Shaping a minibinder against a DUF2750 domain protein

A glutamate on a short loop, lodged between a helix and a strand, marks one side of a binding site on the DUF2750 domain-containing protein of Thalassospira lucentensis. Helices bearing both greasy and charged side chains supply much of the remaining surface. The binder is a helical minibinder of 93 residues. All structures and binding outcomes described here come from computation, not from measurement.

Target sequence: MSAQTNSTQTNPAPNTDRYTDFLTAVADFEGVWGLYRNGWLIYPGADDQAFCPFFPSQDAAADWEEGAKTGYIPTAITLVELMEGVLPDLAKNNVAAGIFPTRTDGPFLPSHDQLARDLITAFKASLGSK

Starting binder: GIAAAEGIDFEALGTPEEAHATRRYIIRLVVEAAESDDPEERALLPELIRLFEEFLAFEAERFPEGESEEQGRELSRARSESGRLLEILLASA

The binder meets the site with helix 2, which includes positions 20 to 35, and helix 4, which includes positions 70 to 92. Every replacement is in the binder, and each variant is built on and compared with the current lead, the best design so far.

The first variant carries R24H, I27V and E70Q. Binder R24 forms a salt bridge with the loop glutamate, target E30, and hydrogen bonds to target A27 and S126. I27 rests on target L127, and E70 has no steady partner. Computed binding goes down sharply. H24 reaches E30, but the bonds to A27 and S126 vanish, as do the salt bridges from positions 23 and 24. V27 still meets L127, so the shorter, mostly neutral histidine is the likelier cause.

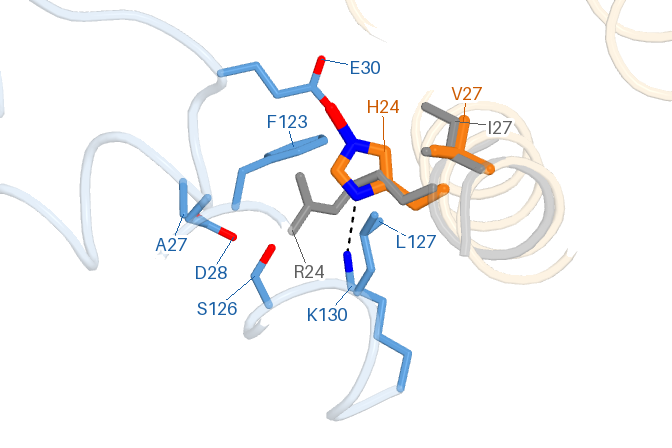
R24H and I27V near target A27, E30, S126 and L127, with old side chains gray, new ones orange and target residues blue. Only one of the repeated predictions is pictured each time, with dashes for its possible hydrogen bonds; the description keeps to bonds found in a majority of the models.

Next come R28G, E81S and L89V. R28 lies against target L127 and G128, and L89 against F123 and K124. Binder E81 hydrogen bonds to target T78 but sits near the target's own E81. The calculation favors this variant, which becomes the current lead. G28 only grazes L127, V89 keeps both partners, and S81 touches T78 without the hydrogen bond. Relief of repulsion between the two glutamates plausibly outweighs the lost contacts.

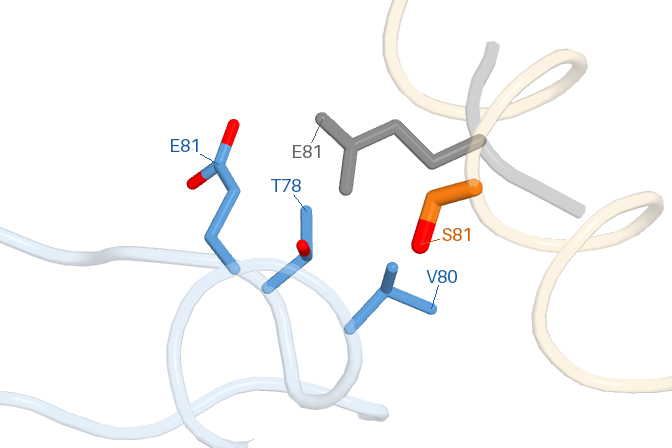
E81S beside target T78, V80 and E81.

R24K, G28Q and S92Y alter the arginine, which now pairs with both target D28 and E30, the glycine near L127, and a serine touching I120. The set is predicted to destabilize the complex greatly. Q28 meets L127 and Y92 adds target R117, but K24 loses both salt bridges and the backbone bonds. Positive charge alone seems a poor substitute for arginine's broad guanidinium group.

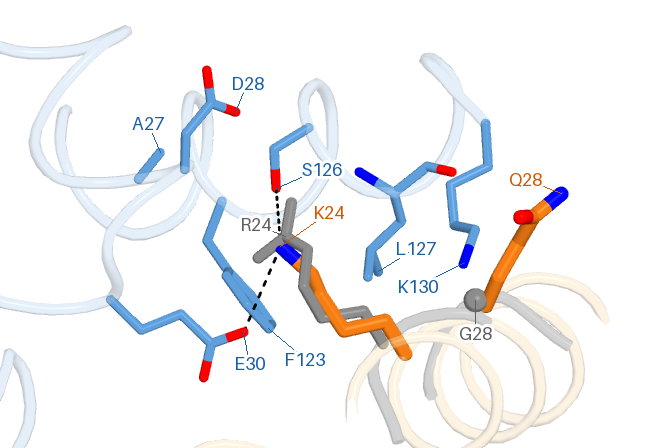
R24K and G28Q near target D28, E30, S126 and L127.

E41R, E74F and A78R replace three residues that have no steady contact in the current lead. Computed binding goes up, and all three are carried forward. F74 settles against target F29, G31, A76, I77 and T78, while R78 hydrogen bonds to the F29 backbone and leans on E30. R41 touches nothing. Covering a partly nonpolar patch and adding positive charge near an acidic loop probably both help, though their shares cannot be separated.

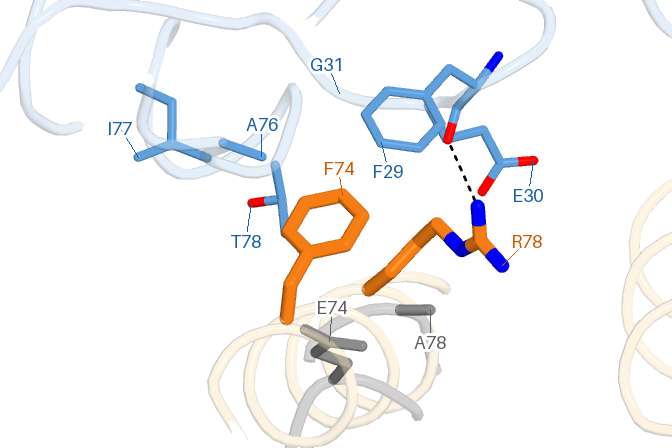
E74F and A78R at target F29, E30 and A76 to T78, with the old binder laid onto the new pose.

R24Q, F74D and R84F change the arginine at the acidic loop, the newly placed ring, and an arginine paired with target E84. The result is far inferior by the score. Q24 makes hydrogen bonds but no salt bridges, D74 leaves its patch, and F84 retains only target V80. Any of these losses could matter, and the aspartate also brings negative charge toward an acidic surface.

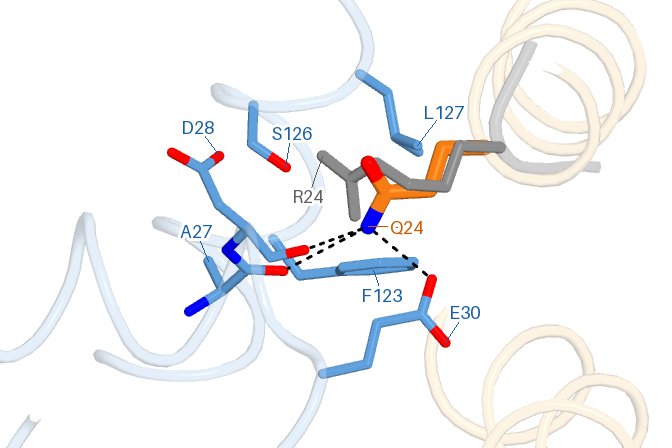
R24Q among target A27, D28, E30 and S126.

Another variant combines F63W, in a loop without target contact, with R78Y and S81Q. R78 lies along target F29 and E30, and S81 now touches V80. The calculation strongly disfavors it. Y78 keeps the backbone bond and Q81 gains hydrogen bonds to target T78 and E81, but F74 slips off G31 and I77. The bulkier pair may unseat the ring, and position 78 has also lost its charge.

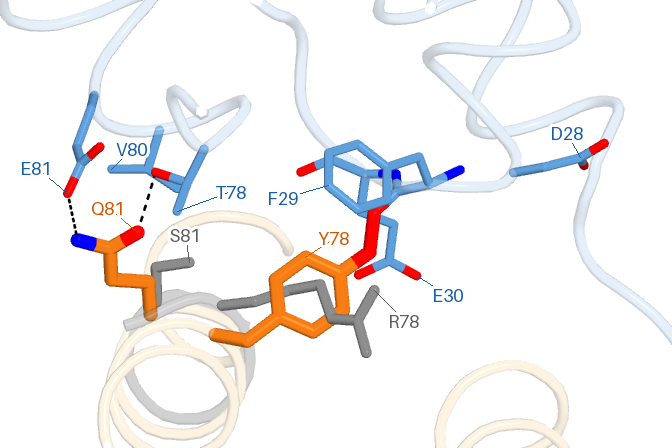
R78Y and S81Q near target F29, E30, T78 and E81.

Y25G, E35Q, R78D and S92P are tried together. Y25 has no steady partner, E35 forms a salt bridge with target K124, R78 holds the acidic loop, and S92 touches I120. Computed binding goes down steeply, and the binder adopts a different pose. Q35 meets I120 instead of K124, while D78 and P92 make no lasting contact. Aspartate is likely repelled by the loop, and glycine and proline both tend to weaken helices.

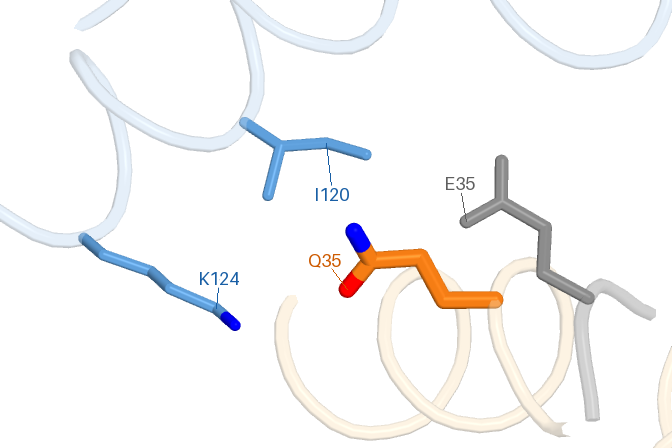
E35Q near target I120 and K124, with the old binder laid onto the new pose.

I27K, R77W and R84Y replace an isoleucine on target F123 and L127 and two arginines, paired with target E81 and E84 respectively. R77 also bonds to the A76 backbone. A large destabilization of the complex is predicted. K27 gains a salt bridge to E30, but W77 hardly reaches the target and Y84 offers E84 a neutral hydrogen bond. Losing two ion pairs and putting charge on a greasy patch probably outweigh the gain.

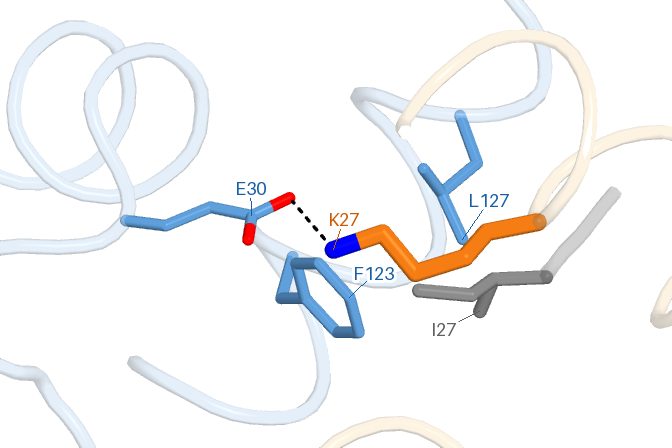
I27K beside target E30, F123 and L127.

With R24W, Y25E and S81H, the changes fall on the arginine spanning target D28, E30 and S126, its noncontacting neighbor, and the serine on V80. This variant is markedly inferior by the score. W24 spreads across the target from A27 to K130, and H81 bonds to T78. Broad coverage apparently cannot replace the salt bridges and backbone bonds of R24, although the other replacements may contribute.

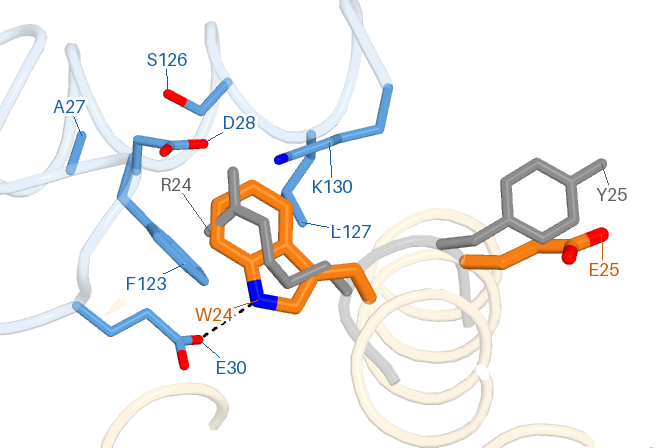
R24W and Y25E near target D28, E30, F123 and L127.

Y25E appears again, now with V31M and F74Y. Y25 is free of the target, V31 brushes K124 and L127, and F74 covers the patch by F29. Computed binding goes down. M31 remains marginal, while Y74 bonds to the backbone of target E30 and gives up G31. The hydroxyl may shift the ring, or E25 may add unwelcome negative charge; the contacts do not settle which.

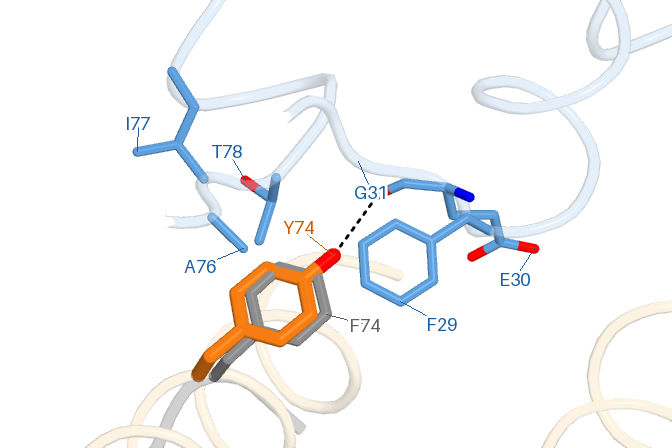
F74Y against target F29, E30, G31 and A76 to T78.

E35L, R77I, S82Q and V89I affect the partners of target K124 and E81, a serine just within reach of E30, and the valine on F123 and K124. The calculation disfavors the combination. Q82 bonds to E30 and I89 adds I120, but L35 loses contact and I77 keeps only nonpolar interactions. Two missing salt bridges are the likeliest explanation.

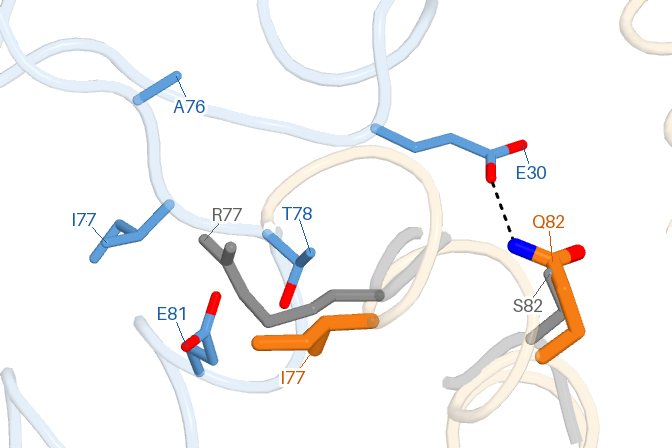
R77I and S82Q near target E30, A76, T78 and E81.

The following set is R23H, Y25I, F74M and I88V. R23 skims target E30, Y25 has no partner, F74 fills its patch, and I88 lies on M83, E84 and I120. It is predicted to destabilize the complex severely. H23 and I25 make no steady contact, M74 misses G31 and A76, and V88 retains only I120. Thinner packing at both ends of helix 4 may be responsible.

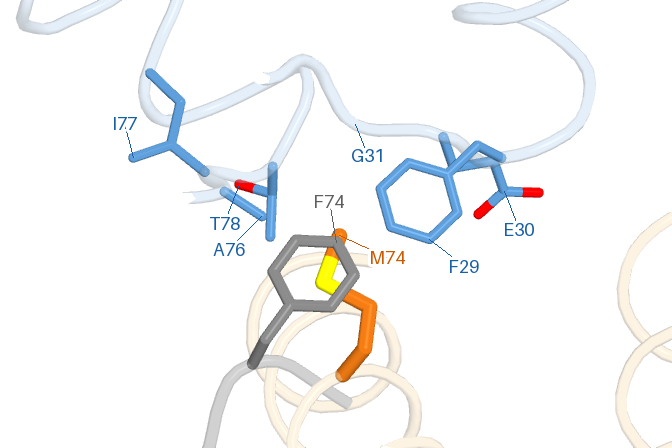
F74M against target F29, G31 and A76 to T78.

R78Y and S81Q return alongside A21S. A21 has no steady contact, whereas R78 lies on the acidic loop and S81 on target V80. Computed binding goes down a long way. Y78 now bonds to E30 and Q81 to target T78 and E81, while F74 again loses G31. The repeat with a different companion points to the shared pair, without singling out either member.

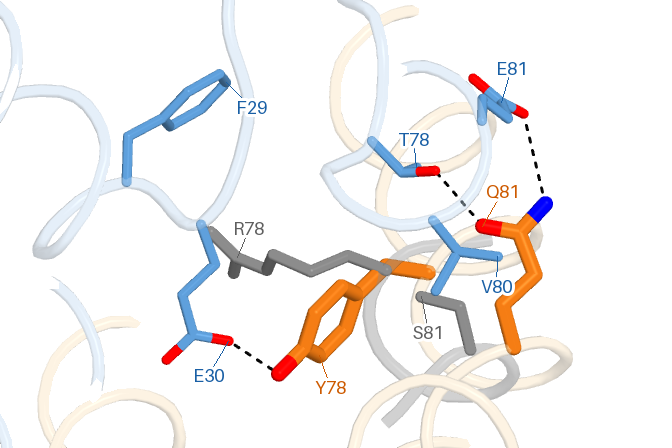
S81Q and R78Y near target F29, E30, T78 and E81.

E70K, L85I and I88G replace a glutamate grazing target T75, a leucine on V80 and F123, and the isoleucine on M83, E84 and I120. The variant is inferior by the score and docks differently. K70 and G88 have no steady partners, and I85 only skirts target I42, D89 and L90. Stripping and reshaping the nonpolar face of helix 4 probably undermines the original pose.

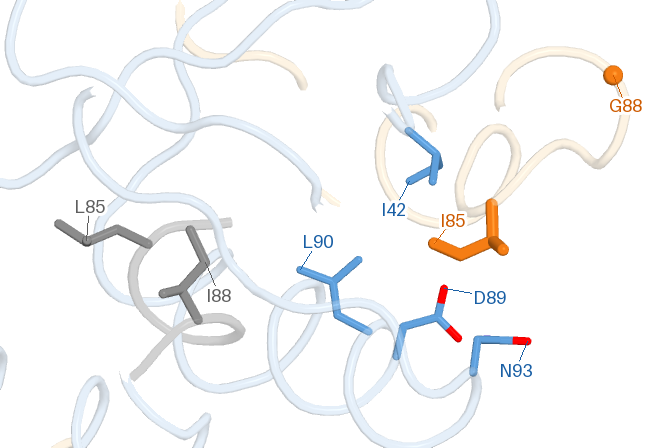
L85I and I88G near target I42, D89 and L90, with the old binder laid onto the new pose.

H20D, R77W and L85Q alter residues that touch target E30, pair with E81, and cover V80 and F123, respectively. The calculation disfavors them heavily and yields no reliable placement of the binder. New contacts therefore cannot be read, but an acid beside E30, a removed ion pair and a polar group on a greasy patch are all plausible liabilities.

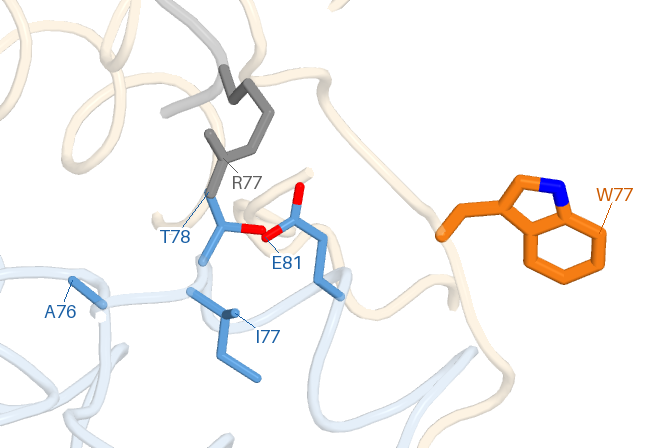
R77W near target A76, T78 and E81, with the variant laid onto the earlier design's pose.

I27L, R77A and L85F change both the aliphatic residues flanking target F123 and the arginine at target A76 and E81. Computed binding goes down, and the pose changes. L27 meets E30, L79 and F123, A77 meets W33, and F85 moves to Y36, W40, T75 and E81. Losing the arginine's polar contacts may let helix 4 wander, though the altered nonpolar shapes could also contribute.

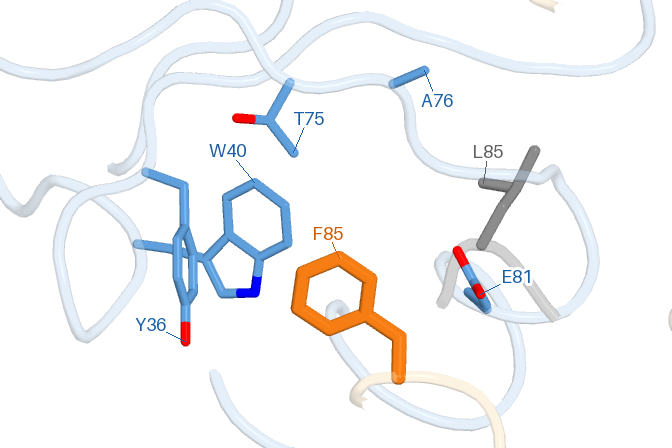
L85F among target Y36, W40, T75 and E81, with the old binder laid onto the new pose.

L85F is also tested with R24I and Y25H. L85 sits on target V80 and F123, R24 links the acidic loop to S126, and Y25 has no partner. The complex is predicted to be strongly destabilized. F85 stays on its patch and adds L79, but I24 merely touches E30 and F123. Loss of the arginine's polar network again offers the simplest explanation.

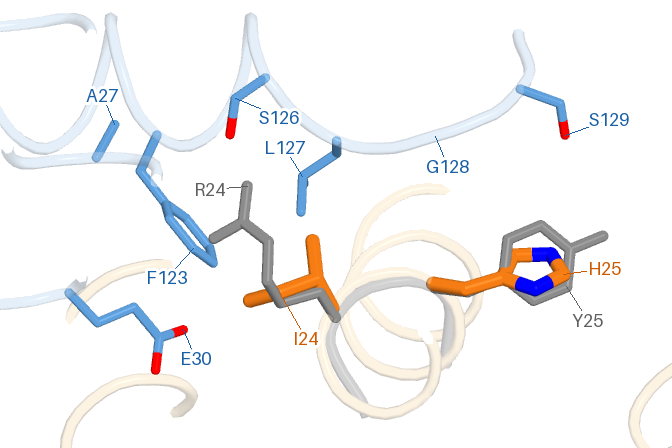
R24I and Y25H near target A27, E30, F123 and S126.

Y25R, G28M, D37S and S76N involve the glycine that grazes target L127 and three residues without steady contact. This variant is superior by the score and becomes the current lead. M28 lies against L127, a natural partner for its flexible nonpolar chain, and should support the helix better than glycine. The other three remain out of contact, although R25 and S37 make the binder more positive, which may suit the acidic site.

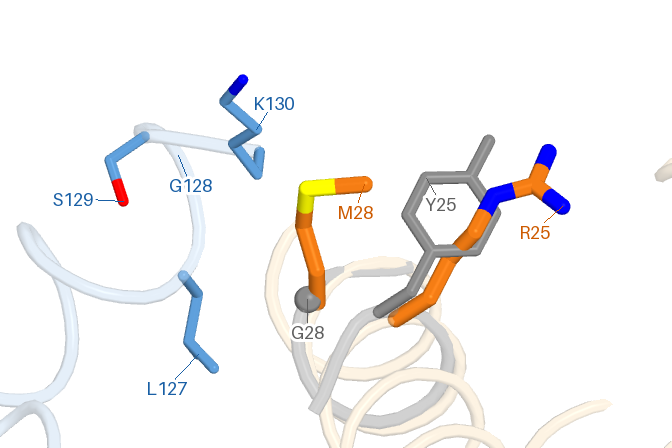
G28M and Y25R near target L127 to K130.

I27L, F74W, R78K and R84M replace the residues on target F123 and L127, the F29 patch, the acidic loop, and V80 and E84. Computed binding goes down substantially. L27, W74 and K78 keep the same partners, while M84 loses the salt bridge to E84. That loss may contribute, but such similar contacts do not fully explain so large a fall.

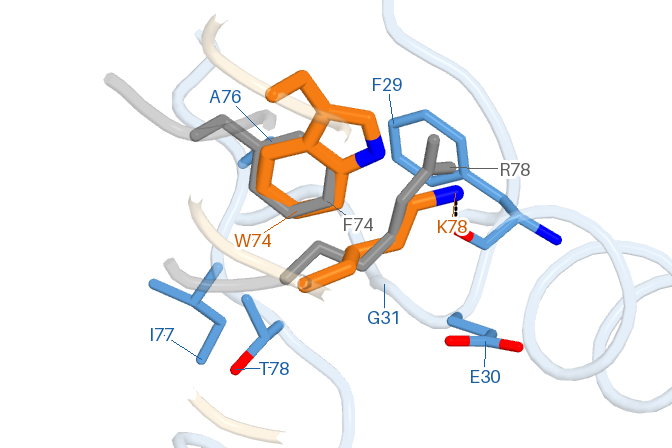
F74W and R78K at target F29, E30 and A76 to T78.

The best design overall is thus the lead containing M28. Relative to the start it carries Y25R, R28M, D37S, E41R, E74F, S76N, A78R, E81S and L89V. It is far superior by the score, and its interface is predicted with confidence.

Final binder: GIAAAEGIDFEALGTPEEAHATRRRIIMLVVEAAESSDPERRALLPELIRLFEEFLAFEAERFPEGESEEQGRFLNRRRSSSGRLLEIVLASA

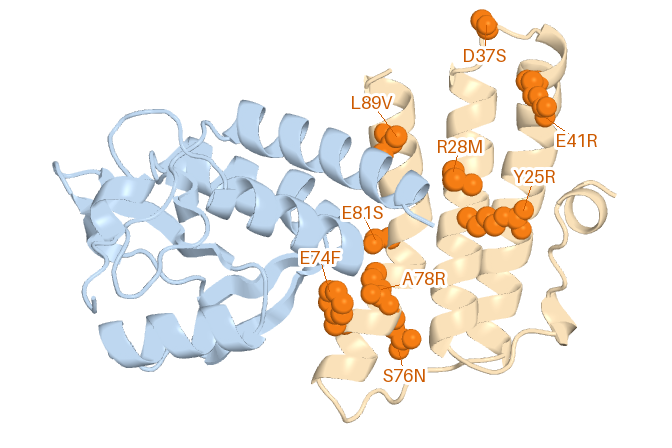
The whole final complex, with the target pale blue, the binder pale orange and side chains that differ from the start as orange spheres.

The predictions favor a binder that combines nonpolar packing with arginines facing the target's acids. R24 ties target E30 to A27 and S126, and every variant replacing it is strongly disfavored. R77 and R84 pair with target E81 and E84, R78 lies along the F29 backbone and E30, and E35 answers K124. Phenylalanine at 74 covers the patch between F29 and the A76 to T78 strand. I27, M28, L85, I88 and V89 provide aliphatic or similarly greasy side chains for target V80, M83, I120, F123 and L127, while a small, neutral residue suits position 81.

Because replacements come in groups, these preferences are inferences. The calculations argue against placing acids near the target's acidic residues, exchanging the interface arginines for neutral residues or lysine, enlarging position 81, and thinning the nonpolar face of helix 4. Extra hydrogen bonds or wider coverage are not predicted to help when they come at the cost of those features.